Q: A methionine in a surface loop marks this site on crossover junction endodeoxyribonuclease RusA.

The target sequence is: MVKIILDAEIPLSPPSVNTYWRANGNRRFITPKGVKFKKDMGYWVKPVMSDKRLKCELTLHFATKRKADIDNFTKAIFDSLVQNGLCVDDEQFDELHIKRGEVIKGGLIKIRVIEI

The starting nanobody is: EVQVVESGGGLVQPGGSLRLSCAASGFSSGEVINTMAWYRQAPGNQHERVAIINYNGITDYRDSVKGRFTISRDNAKNTGYLQMNSLKSEDTAVYYCATRIKSPYTDSGGYDYWGQGTQVTVSS

The two are predicted to dock like this:
Amino acid sequence: MVKIILDAEIPLSPPSVNTYWRANGNRRFITPKGVKFKKDMGYWVKPVMSDKRLKCELTLHFATKRKADIDNFTKAIFDSLVQNGLCVDDEQFDELHIKRGEVIKGGLIKIRVIEI
Amino acid sequence: EVQVVESGGGLVQPGGSLRLSCAASGFSSGEVINTMAWYRQAPGNQHERVAIINYNGITDYRDSVKGRFTISRDNAKNTGYLQMNSLKSEDTAVYYCATRIKSPYTDSGGYDYWGQGTQVTVSS
Repeated sequence: MVKIILDAEIPLSPPSVNTYWRANGNRRFITPKGVKFKKDMGYWVKPVMSDKRLKCELTLHFATKRKADIDNFTKAIFDSLVQNGLCVDDEQFDELHIKRGEVIKGGLIKIRVIEI
Repeated sequence: EVQVVESGGGLVQPGGSLRLSCAASGFSSGEVINTMAWYRQAPGNQHERVAIINYNGITDYRDSVKGRFTISRDNAKNTGYLQMNSLKSEDTAVYYCATRIKSPYTDSGGYDYWGQGTQVTVSS
């Protein structure tokens, strides 16, 4: 039995891990751009606080043709989901299916999160 | 050593109110309560999550308690609360506080800690 807790096309350009966090010694902190991304994602996230195991299906539509590694963007997306209360902890994600979509002006995150 | 201690349970008449508290201690200064949740279990029933709150104050409630129960937390005191209003006989259970404690500043995982429970009885 499948329960979908997020199914959205989010008109945001996700930050890379290095844009979302900054390092200070062995600690990391969210950047101002990361804080903005987290806030903007909140409008799309229903705070269900799922404690189930999760599958994420993700299509990233970058805003430009710049060569980007698609896996560099998943940490920021997962953190924003957790911080906005979709789920309790990003360790809950057991499966990730990620692909690159076509370039879309302004970027787009197509995302589906499923309780497994 | 981490300790999670509930308080505030008791006997109350239908329509009454109780406020439960959950105090967590004994974890390192670099760690926080990532999430705090209240579960309840009545005899013969499975336990169920009643309310949950994350570090940023985002909450979720079981449908049967929405509008009657309010979860809150005081991050400076490492304490959470469950305000229970308009209590019904169906709310009779042992209430448990569960916390996930981890560092917000590292990739390190965290651990879940449970209190021993506090009895809530709603009876005429």

How do they meet?

A: That methionine, target M49, touches binder R49, I52, N54 and D60. Binder CDR3 reaches target D89 and E91 and the strand from R27 to F29. Numbering is sequential along each chain, with no antibody scheme. All structures and binding outcomes here are computed, not measured.

Q: The first trial makes the binder substitutions N54Y/T59F in CDR2. What happens?

A: N54 touches target M49 and hydrogen-bonds to the Q83 backbone, while T59 grazes P47. The variant is a far poorer predicted binder, with no reliable placement on the target. Tyrosine may crowd the site, but this trial cannot separate the substitutions.

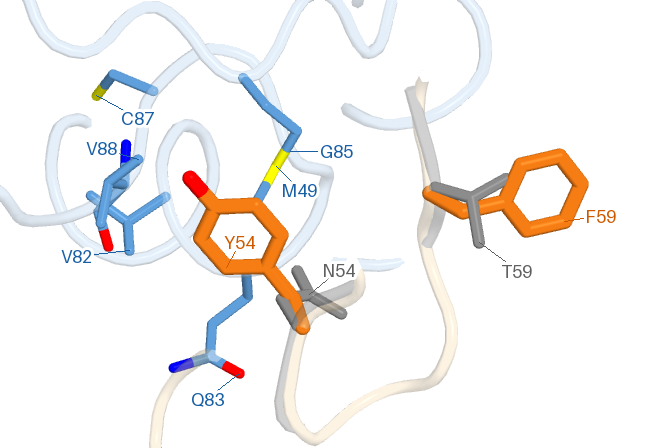
N54Y/T59F laid onto the earlier pose near target M49 and Q83, with old side chains gray, new ones orange and target residues blue. Dashes in these pictures mark polar contacts in a single prediction; the text follows the consensus of the predictions, so the two can differ.

Q: What about N56E, also in CDR2?

A: N56 hydrogen-bonds to the backbone and side chain of target Q83. Predicted binding is about the same, so the start remains the working design. Glutamate rests against Q83 and forms a salt bridge with target K38, perhaps offsetting the lost hydrogen bonds.

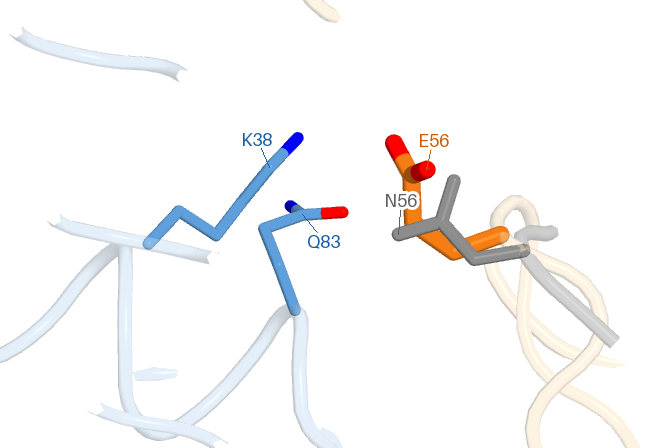
N56E with target K38 and Q83.

Q: Binder I52 lies against target M49. How does I52M fare?

A: It is computed to be unfavorable. Methionine reaches both M49 and V88, but binder Y105 loses its backbone hydrogen bond to target R28. A flexible chain may seat the binder less precisely than branched isoleucine.

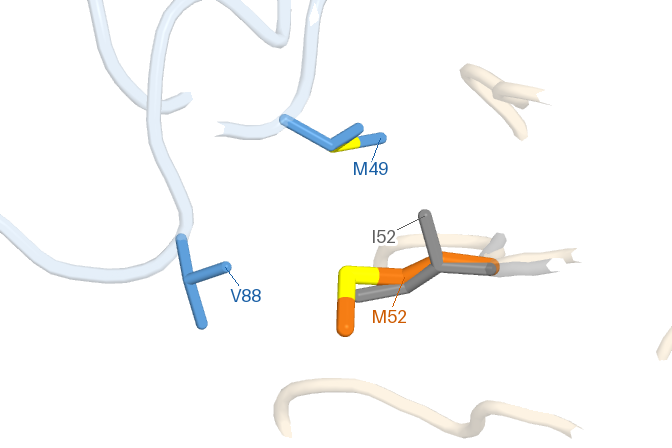
I52M beside target M49 and V88.

Q: And N54S, shortening the residue that meets target M49 and Q83?

A: This gives a poorer predicted binder. Serine still touches M49 but seems too short to bond to the Q83 backbone, and binder N56 loses its bond to the Q83 side chain.

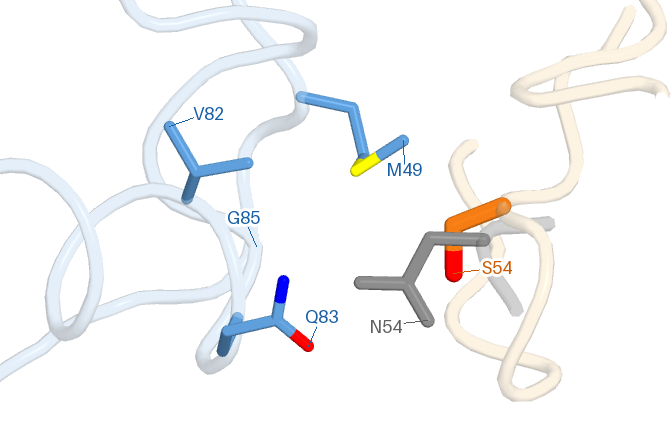
N54S near target M49, V82 and Q83.

Q: In CDR1, T35 rests on target V88. What does T35K do?

A: It is computed to be strongly unfavorable, and no dependable binding arrangement emerges. A long, charged lysine probably cannot fit where compact threonine meets the nonpolar valine.

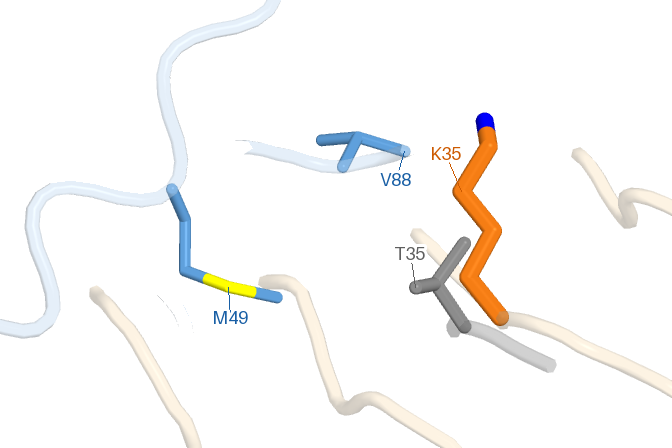
T35K with target M49 and V88.

Q: What about I58Y in CDR2?

A: I58 sits against target P47 and N84. With tyrosine there, the nanobody is a much poorer predicted binder and cannot be placed with confidence. The ring may be too large for that space.

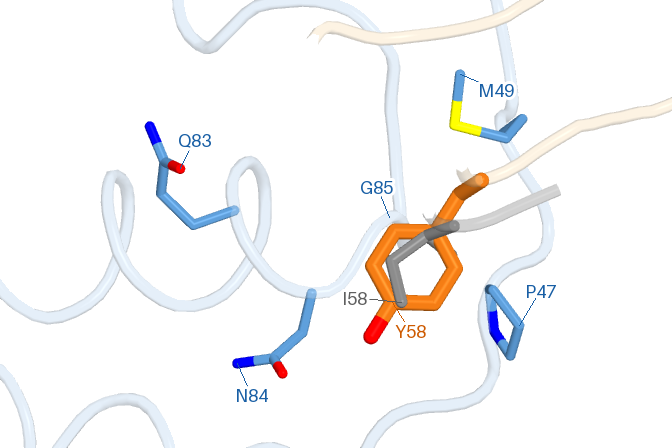
I58Y near target P47, M49 and N84.

Q: How does R100K in CDR3 compare?

A: R100 forms salt bridges with target D89 and E91. The substitution is computed to be roughly neutral and is not kept. Lysine retains the D89 bridge and touches V88, which suggests that a positive charge here can do without reaching E91.

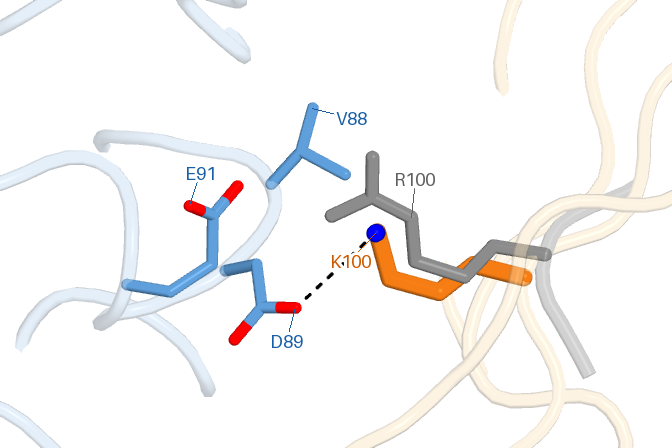
R100K with target V88, D89 and E91.

Q: Suppose N54V replaces the asparagine bonded to the backbone of target Q83?

A: The result is a far poorer predicted binder, with no trustworthy pose. Valine's side chain cannot donate a hydrogen bond. Taken with the serine and tyrosine variants, this suggests that both the reach and the amide of asparagine matter.

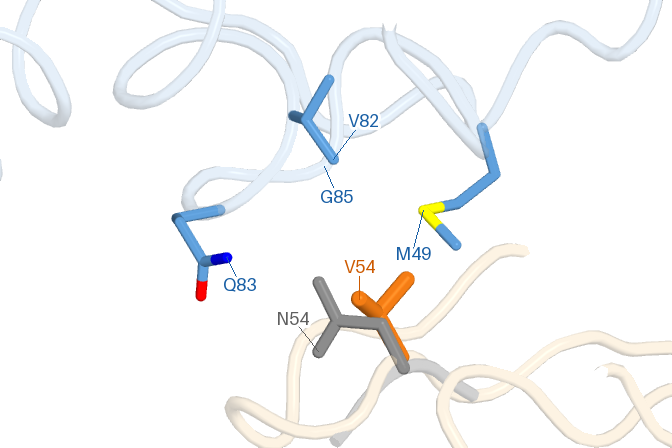
N54V laid onto the earlier pose near target M49 and Q83.

Q: Binder D60, in CDR2, contacts target V48 and M49. What comes of D60N?

A: It is computed to be favorable and enters the working design. Asparagine keeps those contacts and hydrogen-bonds to the P47 backbone, although binder N54 loses touch with M49. The likely reason is that an amide can donate to a backbone carbonyl, which the similarly sized, charged aspartate cannot.

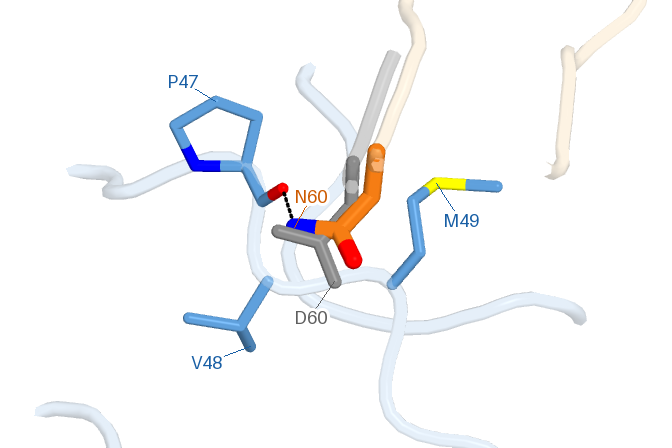
D60N beside target P47, V48 and M49.

Q: On that background, what does R100Y do to the position paired with target D89 and E91?

A: It makes a much poorer predicted binder. Tyrosine touches V88 and hydrogen-bonds to D89, but the salt bridges vanish, and binder T35 and Y105 lose contacts too. A neutral ring is probably a poor replacement for a cation beside these acids.

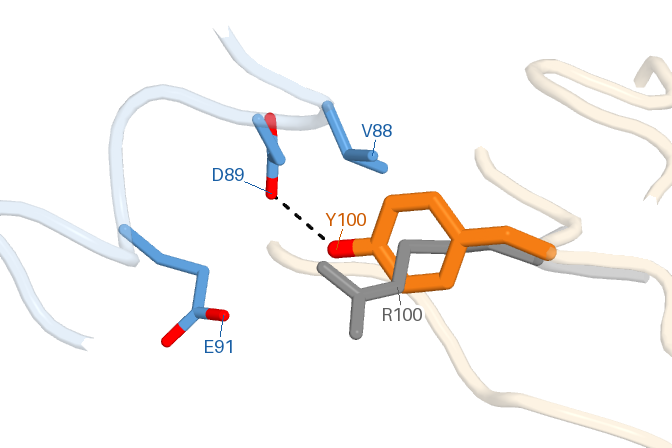
R100Y with target V88, D89 and E91.

Q: And E31Y in CDR1?

A: E31 has no lasting contact with the target. The variant is a better predicted binder and becomes the working design. Tyrosine makes no lasting contact either, though binder N34 gains a hydrogen bond to the backbone of target V88. The effect may be indirect, since contacts at position 31 do not explain it.

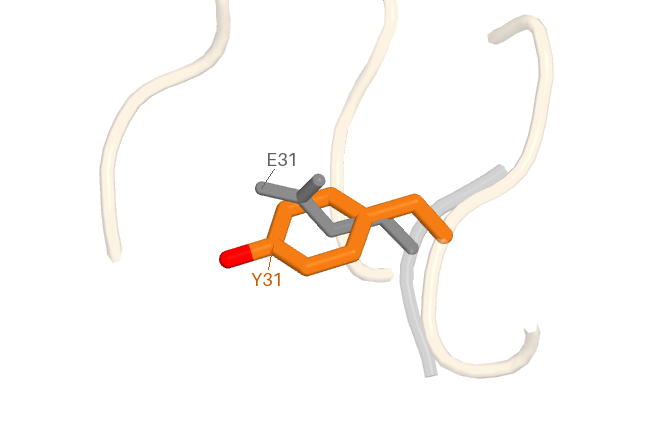
E31Y, with no target residue near enough to draw.

Q: In CDR3, T106 only brushes target N26 and R28. How does T106W turn out?

A: It is computed to be unfavorable. Tryptophan settles against R28 and nothing is lost elsewhere, so the contacts leave this result unexplained.

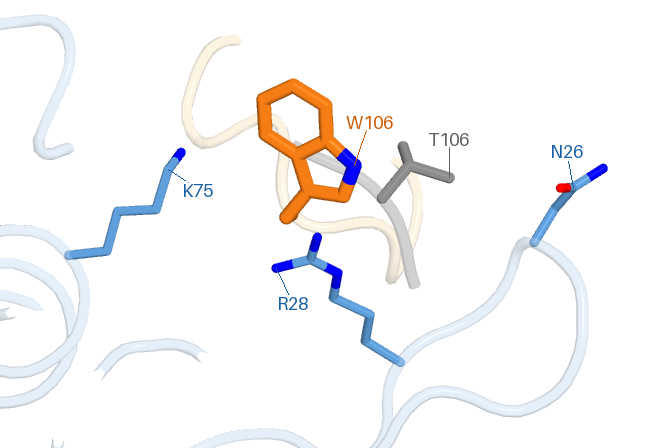
T106W near target N26, R28 and K75.

Q: What if I52Y puts a ring where isoleucine meets target M49?

A: That yields a far poorer predicted binder, whose position on the target is uncertain. The space beside M49 is probably shaped too closely around isoleucine to admit tyrosine.

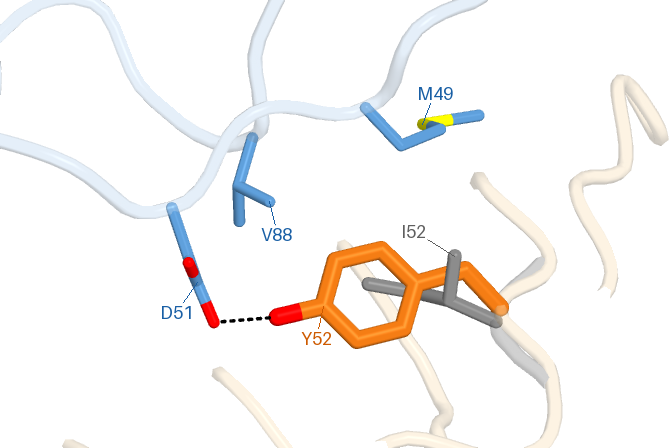
I52Y with target M49, D51 and V88.

Q: What about D107W/G109P in CDR3?

A: In the working design, D107 only skims target R28 and K75, and G109 has no persistent contact. The pair is computed to be favorable, and both are carried forward. Tryptophan lies against target V17, R28 and K75, while proline stays out of steady contact. The ring may cover the valine and the nonpolar stems of the basic residues, and proline may stiffen the loop, but neither can be credited alone.

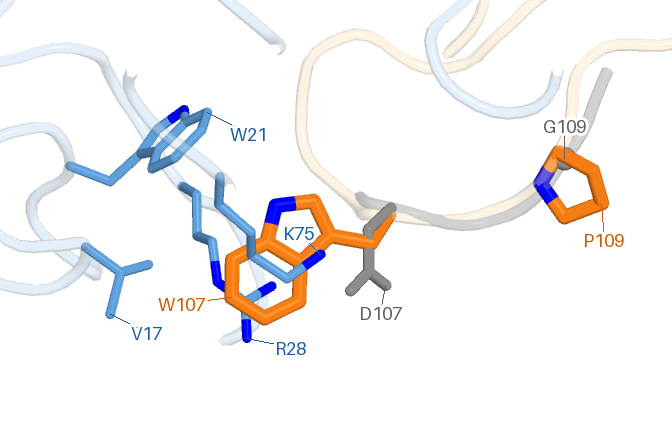
D107W/G109P near target V17, W21, R28 and K75.

Q: How about I52L, exchanging the isoleucine against target M49 for its isomer?

A: It is computed to be strongly unfavorable. Leucine still touches M49, but binder Y39 loses a hydrogen bond to target D51, and binder N60 parts from target V48. Alongside methionine and tyrosine, this suggests that isoleucine's branching matters beyond hydrophobicity.

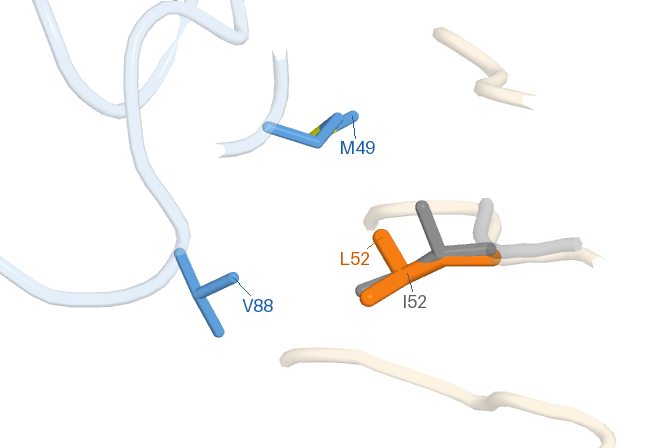
I52L beside target M49 and V88.

Q: And Y105V?

A: Y105 lies across target R27 and F29 and pairs its backbone with that of R28. The variant is a poorer predicted binder. Valine preserves these contacts, but binder K102 loses its packing against target D89 and its salt bridge with D90. The smaller side chain may cover the strand less fully and let CDR3 shift.

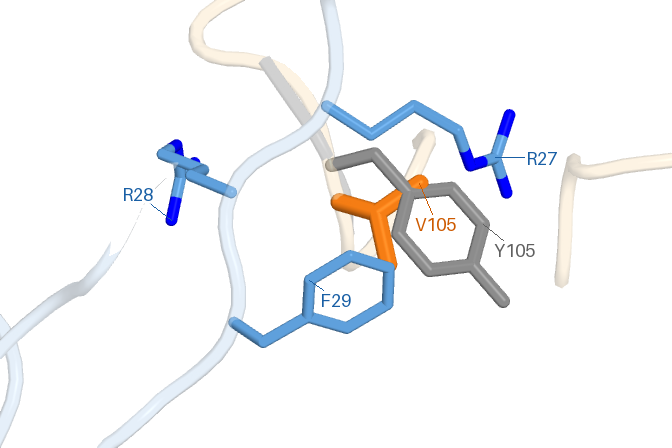
Y105V with target R27, R28 and F29.

Q: What does N56Y/Y105N do?

A: N56 bonds to the backbone and side chain of target Q83, and Y105 holds the strand from R27 to F29. Together the substitutions are computed to be unfavorable. Y56 keeps a bond to the Q83 side chain but not its backbone, and N105 scarcely reaches R27 and R28. Either loss could be responsible.

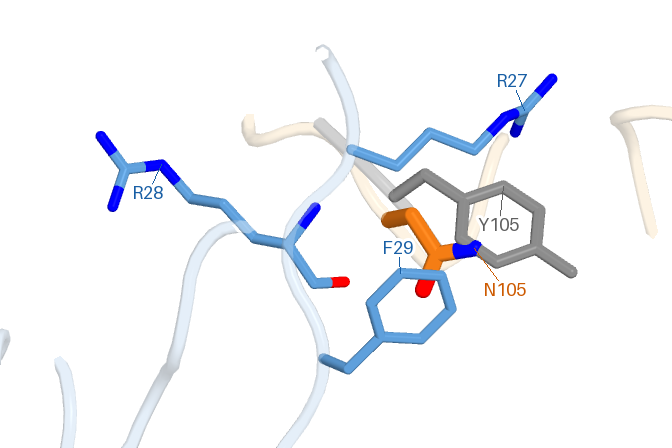
Y105N with target R27, R28 and F29.

Q: How does R100S fare?

A: R100 now rests on target V88 as well as bridging to D89 and E91. Serine there makes a poorer predicted binder. It hardly reaches D89, and binder N34 loses its bond to V88. As with tyrosine, the missing positive charge is a likely cause.

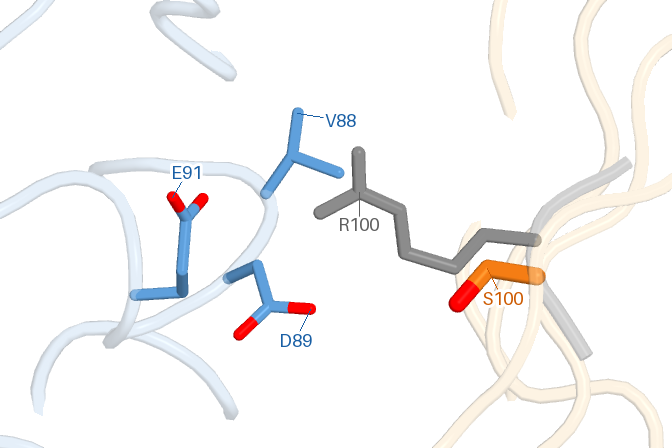
R100S near target V88, D89 and E91.

Q: In CDR3, P104 makes only glancing contact with target R28. What about P104Y?

A: The substitution is computed to be unfavorable. The new residue's backbone hydrogen-bonds to R28, but binder Y105 loses its backbone pairing there, and binder Y39 its bond to target D51. Proline may hold the loop in a shape suited to the strand.

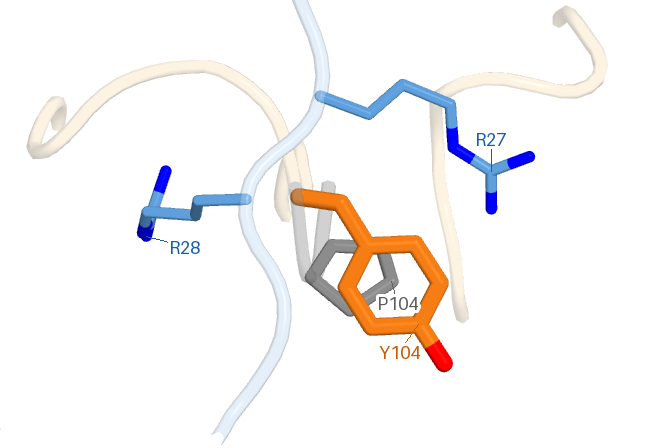
P104Y beside target R27 and R28.

Q: Which design comes out best overall?

A: The one carrying E31Y/D60N/D107W/G109P, a far better predicted binder than the start, with a confidently modelled interface.

Its sequence is: EVQVVESGGGLVQPGGSLRLSCAASGFSSGYVINTMAWYRQAPGNQHERVAIINYNGITNYRDSVKGRFTISRDNAKNTGYLQMNSLKSEDTAVYYCATRIKSPYTWSPGYDYWGQGTQVTVSS

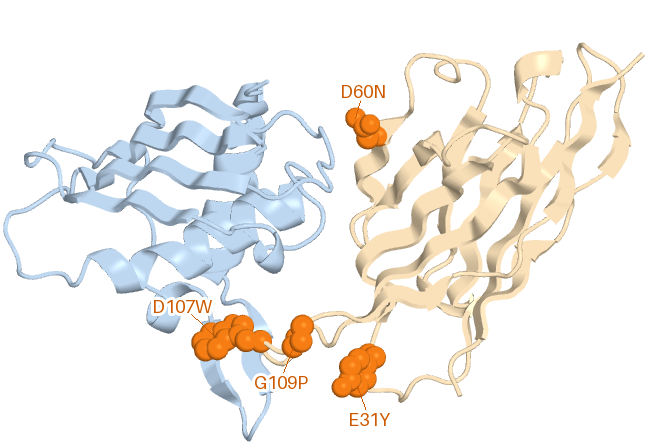
The final complex, with the target pale blue, the binder pale orange and side chains that differ from the start as orange spheres.

Q: What does this target want from a binder?

A: Around target P47, M49 and V88, the predictions favor compact, branched side chains: binder T35, I52 and I58. They favor amides at binder 54 and 60, which bond to the backbones of target Q83 and P47, while position 56 accepts asparagine or glutamate. Framework Y39 and R49 engage target D51.

Target D89, D90 and E91 are met by positive charge, with arginine or lysine at binder 100 and lysine at 102. Near the target's R27 to F29 strand, the predictions favor binder P104, an aromatic Y105, and W107 together with P109. Away from direct contact, they prefer tyrosine to glutamate at binder 31.

They argue against tyrosine at 52 or 58, lysine at 35, tryptophan at 106, a neutral residue at 100, and even modest replacements for I52 or N54.